# Shaping a minibinder for D-aminoacyl-tRNA deacylase

The binder covers a mostly helical surface of D-aminoacyl-tRNA deacylase from Digenea. A histidine lies there among acidic side chains, near a phenylalanine bordered by serines and threonines. The binder, 63 residues long, meets this surface mainly through its third helix. Every structure and binding outcome described here is computed rather than measured.

Target sequence: MSSAKIVFQCCMSAKLLVEEGGSETTINKGLIAYVAFLKDCSDEVLHKIAETICTVRLISDSNDKLRSVIDSPCDLLIVPQFCLSGKLKGKCFQYHTAVPKVAAESLYSRLVKSCDTFLRSSATWLSKSCKLSYGTFGIRQILNIETNGPFTHVVEL

Starting binder: GYQELFRLAQEARARGDSASAKEYYVSFLKRVEKEPANDDPDEVSLRKRMAKYYLEQLEEQSQ

Backbone model:
């Protein structure tokens, strides 16, 4: 039984905007993680999700070797993406396996905190002034991505 | 307690003392399972995963 669905994309830069001319949150070269929580997502799985996001090797270095966010090091953008919980039935997506909104908001907040803690445990990640940025749960935001890929991968945990 | 072992492991790793870091992570992982704690369950669970991750990295670097 899957507890979460994650989509990864590599980027040269990304930005989230609430609206035109409003505050924005940005990253440079790094990884974008789109996250949906499914029913039965436990506290133990939450931290496995955080570890996976921080340590999955998807970012090419100058020698074409794949590195993780924590090891590259590079920036991370976490985006709440409820739609990933959808299952196509006929011509319509159904979201029966998604956690309720209140639980999802709590899990998302805790996931962001866990990723932040994990990344900040690395002196290398800190010394390179890398950023963790994240989308605001429950609010539609404009996402701009510059990528030479995006080298999209899907993980179910 | 076991949180002190985790902190000592992180400090040893940061200064490049791989042998001490490994010993402290192993001790942390053993004690965290035995001792009841008043600590935040999220923090404890995450630190167990971090300890396992860094221990694996240090073992790979020494092989």
């Amino acid at each position: 039984m899957s507890s979460a669905k994650i989509v990864f994309q590599c980027c040269m830069s990304a930005k989230l905007l609430v609206e035109e001319g409003g505050s924005e949150t940005t990253i440079n070269k790094g990884l974008i993680a789109y996250v949906a929580f499914l029913k039965d997502c436990s506290d133990e799985v939450l931290h496995k999700i955080a570890e996976t996001i921080c340590t999955v090797r998807l970012i090419s270095d100058s020698n074409d070797k794949l590195r993780s966010v924590i090891d590259s090091p590079c920036d991370l953008l976490i985006v709440p993406q409820f739609c990933l919980s959808g299952k196509l039935k006929g011509k319509c997506f159904q979201y029966h396996t998604a956690v309720p909104k209140v639980a999802a908001e709590s899990l998302y907040s805790r996931l962001v905190k866990s990723c932040d803690t994990f990344l900040r445990s690395s002196a290398t990640w800190l010394s390179k002034s890398c950023k963790l940025s994240y989308g605001t749960f429950g609010i539609r935001q404009i996402l701009n991505i510059e990528t030479n890929g995006p080298f999209t991968h899907v993980v179910e945990l | 307690g076991y949180q002190e072992l985790f902190r000592l492991a992180q400090e040893a790793r940061a200064r490049g003392d791989s042998a001490s870091a490994k010993e402290y992570y192993v001790s942390f992982l053993k004690r965290v399972e035995k001792e009841p704690a008043n600590d935040d369950p999220d923090e404890v669970s995450l630190r167990k995963r971090m300890a396992k991750y860094y221990l694996e990295q240090l073992e790979e670097q020494s092989q």

Each mutant is built on the best design so far, the incumbent, and compared with it. Substitutions always refer to the binder.

## 1. R49V

Binder R49, in helix 3, lies against target H47, K48 and E51 and forms a salt bridge with E51. Would R49V bind better or worse than the starting design?

Better, by prediction, and it becomes the incumbent. Valine gives up the salt bridge but still touches target H47 and E51, while binder Y54 gains contact with target F118. A compact nonpolar group may fit here better than a long, charged one.

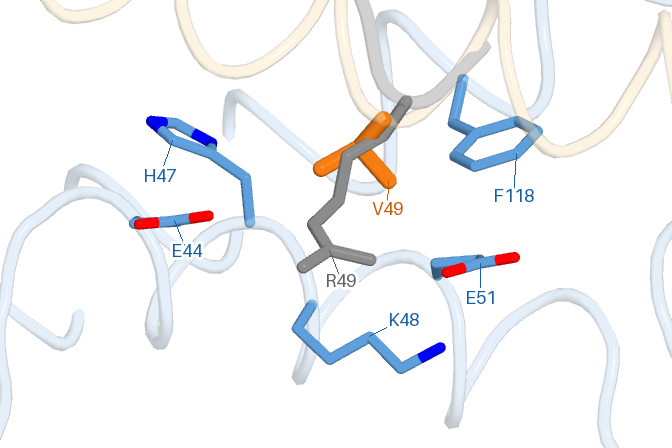
R49V beside target E44, H47, K48, E51 and F118, with the old side chain gray, the new one orange and target residues blue. In every panel, a dashed line is a polar contact in that particular model; the text follows the consensus of the predictions, so the two can differ.

## 2. S18A

Binder S18, in helix 2, has no consistent contact with the target. Would S18A be expected to bind less well than the incumbent?

No, comparable binding is predicted. Alanine makes no lasting contact either, which probably explains the result. Serine stays.

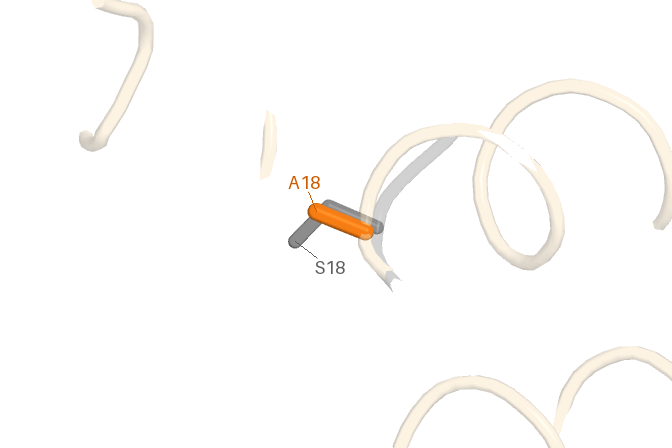
S18A, with no target residue near enough to draw.

## 3. S45I and R47Q

In binder helix 3, S45 touches target H47, while R47 has no regular partner on the target. Do S45I and R47Q together compromise recognition?

No, predicted recognition improves, and both join R49V in the incumbent. Isoleucine spreads across target D43, E44 and H47, although binder D42 loses its backbone hydrogen bond to H47. Binder Q47 remains unengaged. Broader packing by isoleucine is a plausible cause, but neither substitution is tested alone.

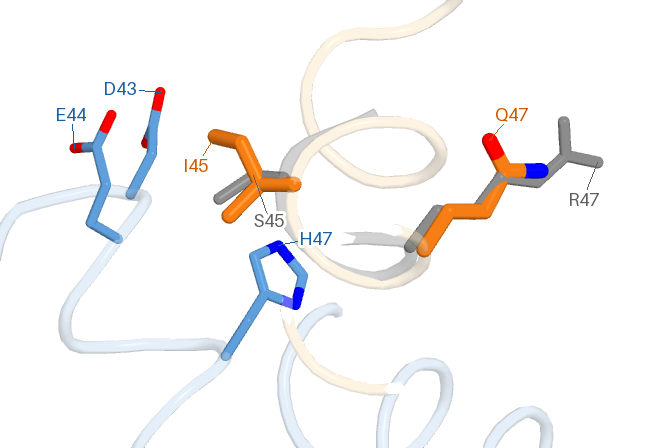
S45I and R47Q, with target D43, E44 and H47.

## 4. D42A

Binder D42, in helix 3, rests on and hydrogen-bonds to target H47. It also forms a salt bridge with target R110, close to the like-charged D43. Does D42A make the binder stick better?

No, predicted binding is far worse. Alanine offers only a backbone hydrogen bond to target H47, and new contacts from binder Y53 and Y54 do not compensate. The carboxylate's bonds apparently outweigh any repulsion from target D43.

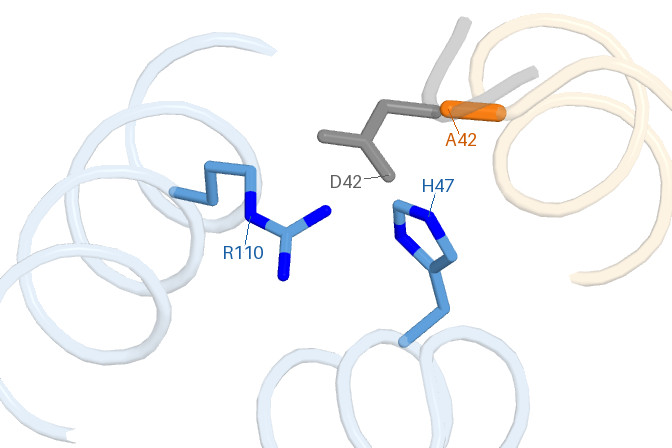
D42A, with target H47 and R110.

## 5. D42Q and L46R

Binder D42 engages target H47 and R110, and L46, a helical turn along, nestles against target H47, S114 and T117. Would D42Q with L46R bind better or worse than the incumbent?

Far worse, in the model. Glutamine hydrogen-bonds to target D43, H47 and R110 but cannot form a salt bridge. Arginine keeps target H47 and T117 while losing S114. The lost charge pair, the new charge in a packed position, or both could be responsible.

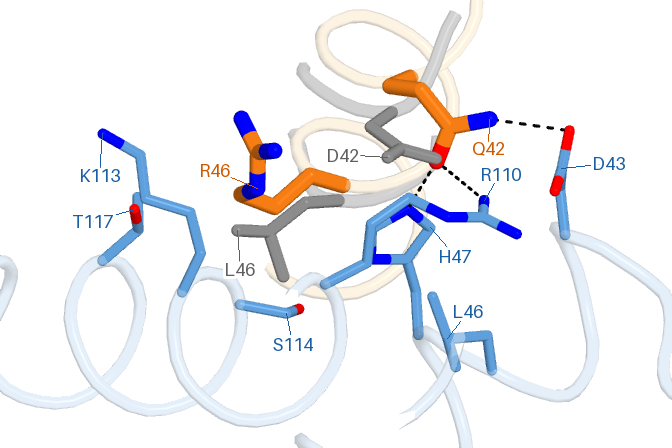
D42Q and L46R, with the target's D43, L46, H47, R110, K113, S114 and T117.

## 6. R13Q and L46T

From helix 1, binder R13 hydrogen-bonds to the backbone of target S121, while binder L46 touches target H47, S114 and T117. Would one expect R13Q with L46T to bind less well?

Yes, predicted binding is much weaker. Glutamine loses the backbone bond. Threonine hydrogen-bonds to target H47 and S114 and touches T117 and F118, but binder I45 and V49 lose some packing. The new polar bonds seem not to repay these losses.

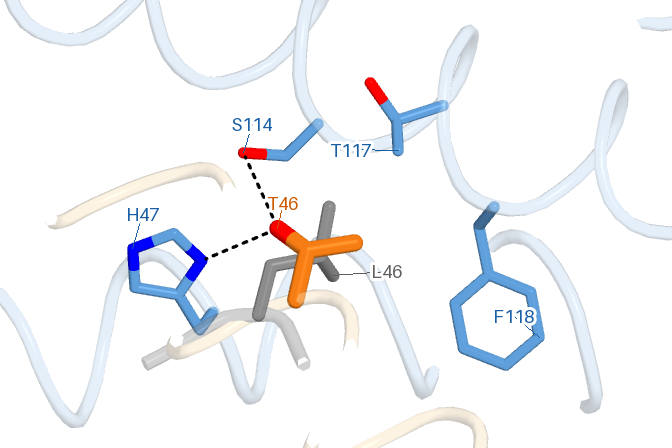
L46T, with target H47, S114, T117 and F118.

## 7. S18A

Binder S18 still lacks a stable target contact now that the incumbent carries S45I and R47Q. Does S18A compromise recognition in this setting?

No, predicted recognition is essentially unaffected. Alanine again appears to sit outside the interface, and it is not adopted.

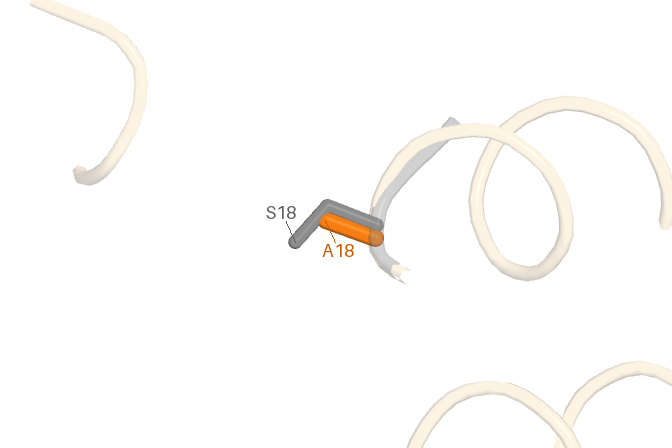
S18A, with no target residue within drawing range.

## 8. I45L

Binder I45 lies across target D43, E44 and H47. Does I45L make the binder stick better?

No, computed binding stays roughly where it was, and isoleucine remains. Leucine touches the same residues, suggesting that nonpolar bulk matters more here than where the side chain branches.

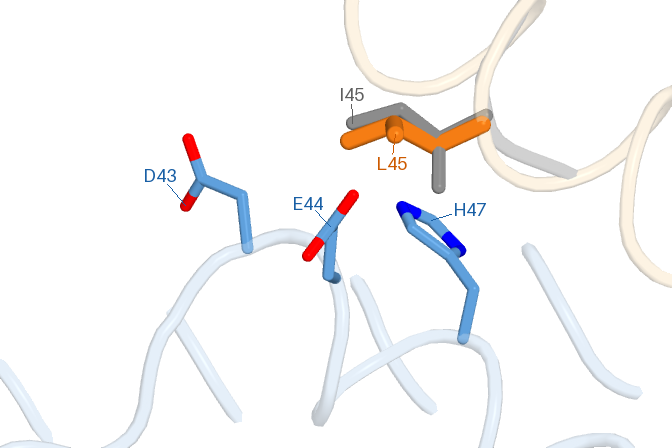
I45L, with target D43, E44 and H47.

## 9. M50R

Binder M50, in helix 3, leans on the ring of target F118. Would M50R bind better or worse than the incumbent?

It is predicted to be far worse. The mutant cannot be placed reliably on the target, so its contacts are unknown. A charged group may be a poor replacement for methionine's nonpolar surface against the ring.

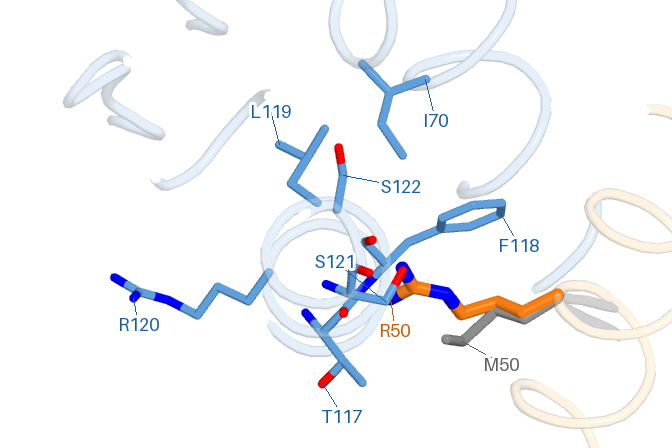
M50R overlaid on the earlier design's pose, with target I70, T117, F118, L119, R120, S121 and S122.

## 10. Y54Q

Binder Y54, in helix 3, touches target F118 and S121 and hydrogen-bonds to the serine. Would Y54Q be expected to bind less well than the incumbent?

Yes, it is predicted to bind far less well. Glutamine finds no steady partner, and the binder shifts. Its F6 and Q10 now reach target S121, while its R13 loses the bond there. The tyrosine ring probably helps seat the helix in a way that a flexible amide cannot.

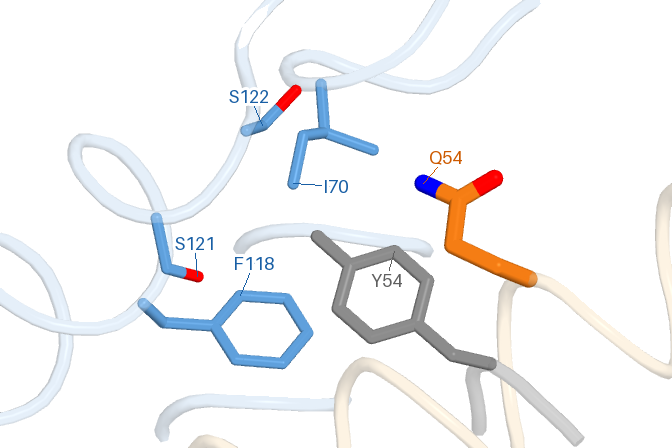
Y54Q, with target I70, F118, S121 and S122.

## 11. L46Y and Y53F

Binder L46 contacts target H47, S114 and T117. Further along helix 3, Y53 rests on target T55 and F118 and hydrogen-bonds to D71. Do L46Y and Y53F compromise recognition?

Yes, predicted recognition suffers badly, and no trustworthy bound arrangement emerges. Tyrosine may crowd the leucine's site, and phenylalanine lacks the hydroxyl for target D71, but the two effects cannot be separated.

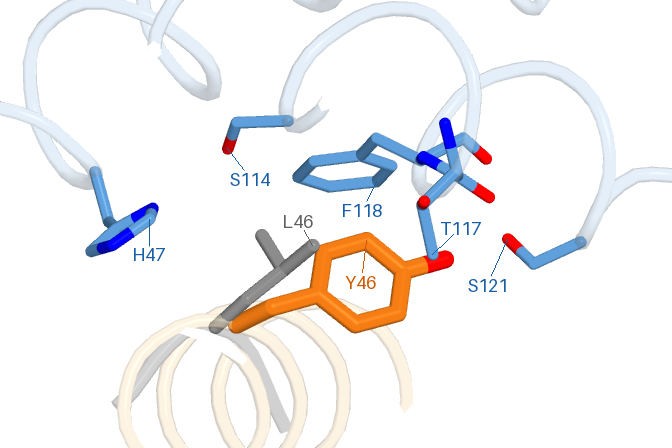
L46Y overlaid on the earlier design's pose, with target H47, S114, T117, F118 and S121.

## 12. I45K and Q57D

Binder I45 covers target D43, E44 and H47, whereas Q57, late in helix 3, only grazes target R57 and D71. Do I45K and Q57D make the binder stick better?

No, modelled binding is worse. Lysine forms a salt bridge with target D43 but gives up packing against E44 and H47. The new aspartate sits near the like-charged target D71. Lost packing, repulsion or both may outweigh the gains, which include a salt bridge from binder E60 to target R57.

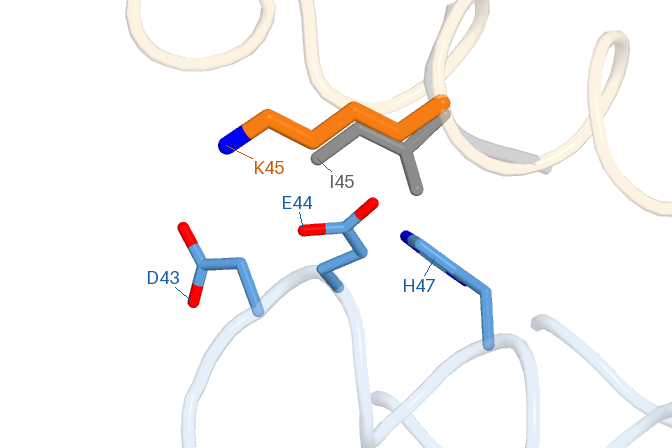
I45K, with target D43, E44 and H47.

## 13. L46M and Y53R

Binder L46 sits against target H47, S114 and T117, and binder Y53 reaches target T55, D71 and F118. Would L46M with Y53R bind better or worse than the incumbent?

Far worse, by prediction, with no dependable pose to inspect. Swapping an aromatic ring for arginine is the more drastic change chemically, though methionine could contribute too.

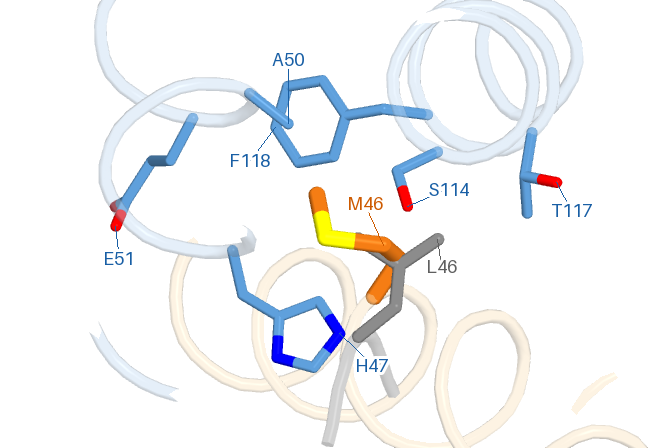
L46M, with target H47, A50, E51, S114, T117 and F118.

## 14. Y53L

Binder Y53 combines packing against target T55 and F118 with a hydrogen bond to D71. Would one expect Y53L alone to bind less well?

Yes, computed binding is much weaker, and the binder's placement becomes uncertain. Nonpolar character alone seems insufficient, so the site probably needs the ring's reach, the hydroxyl or both.

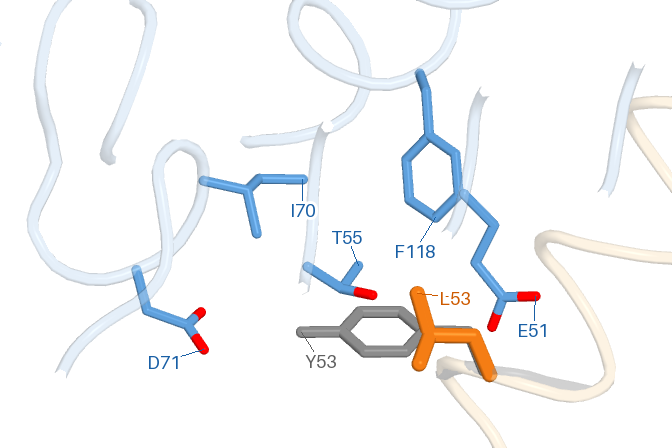
Y53L overlaid on the earlier design's pose, with target E51, T55, I70, D71 and F118.

## 15. R13K and D42K

Binder R13 bonds to the backbone of target S121, and binder D42 engages target H47 and R110 near D43. Do R13K and D42K compromise recognition?

Yes, severely, according to the prediction. Binder K13 holds no lasting contact. Binder K42 pairs with target D43 but loses H47 and faces the positive R110. This fits a preference for an acid at position 42, although the lost backbone bond may also count.

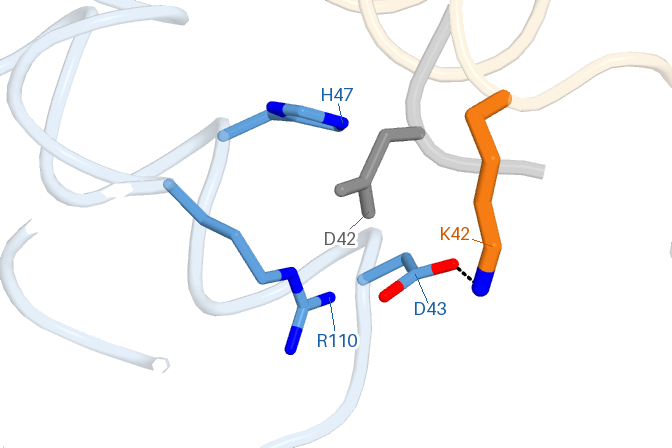
D42K, with target D43, H47 and R110.

## 16. L46T

Binder L46 fits against target H47, S114 and T117. With binder R13 left intact, does L46T make the binder stick better?

No, computed binding is worse. Threonine hydrogen-bonds to target H47 and touches T117, but binder I45 and V49 again lose packing. Leucine's nonpolar bulk probably helps seat its neighbours. The steeper fall in mutant 6 suggests that R13Q carries its own cost there.

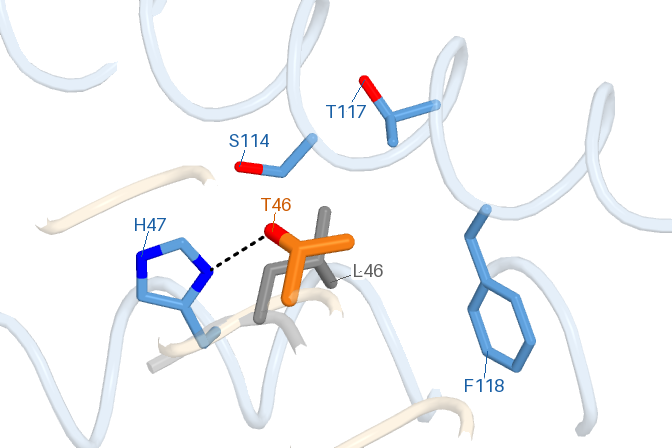
L46T, with target H47, S114, T117 and F118.

## 17. D42P and Y53L

Binder D42 bonds with target H47 and R110, while binder Y53 meets target T55, D71 and F118. Would D42P with Y53L bind better or worse than the incumbent?

Far worse in the model, which settles on no credible complex. Y53L is already very damaging alone, so proline's share is unclear, though it removes the carboxylate and restricts the backbone.

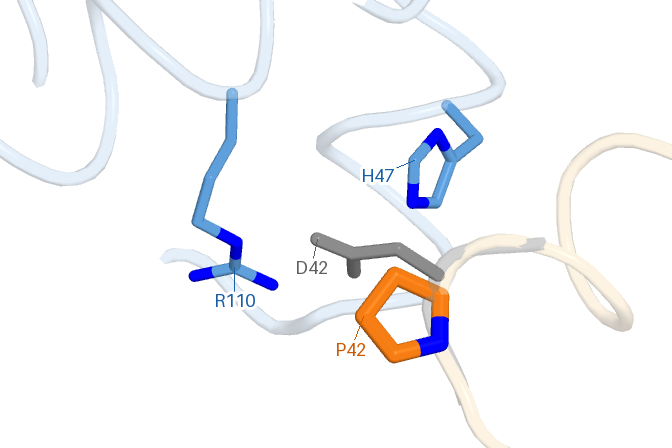
D42P overlaid on the earlier design's pose, with target H47 and R110.

## The resulting design

Mutant 3 is the best overall, carrying S45I, R47Q and R49V. It is predicted to bind far better than the starting design, and its interface is modelled with confidence.

Final binder: GYQELFRLAQEARARGDSASAKEYYVSFLKRVEKEPANDDPDEVILQKVMAKYYLEQLEEQSQ

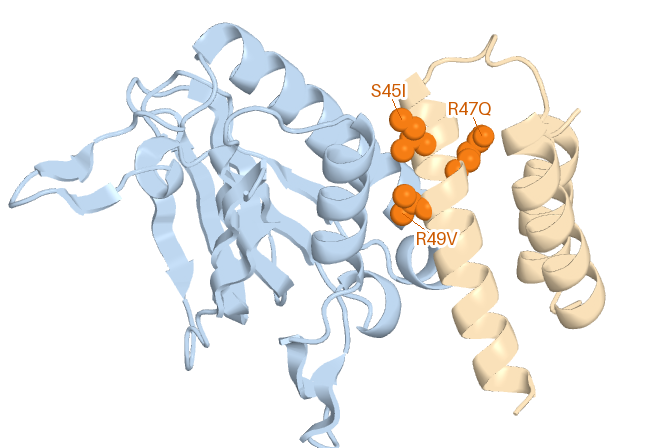
The whole final complex, with the target pale blue, the binder pale orange and side chains that differ from the start as orange spheres.

## What this target wants

The predictions favor a nonpolar face along binder helix 3. Around target H47, that means isoleucine or leucine at binder position 45, leucine at 46 and valine at 49. Around target F118, they favor methionine at binder position 50 and tyrosines at 53 and 54, which add hydrogen bonds to target D71 and S121 respectively.

They also favor aspartate at binder position 42, facing target H47 and R110. Arginine at binder position 13 appears useful for reaching the target backbone, though it is never changed alone. Binder position 18 accepts serine or alanine equally.

The predictions argue against removing the acid at 42, shrinking 46 to threonine, placing arginine at 50 or giving up either interface tyrosine's ring. They also counsel against choosing positive side chains at 45 and 49 simply because the nearby surface is acidic: the designs with the best predicted binding have nonpolar packing at both.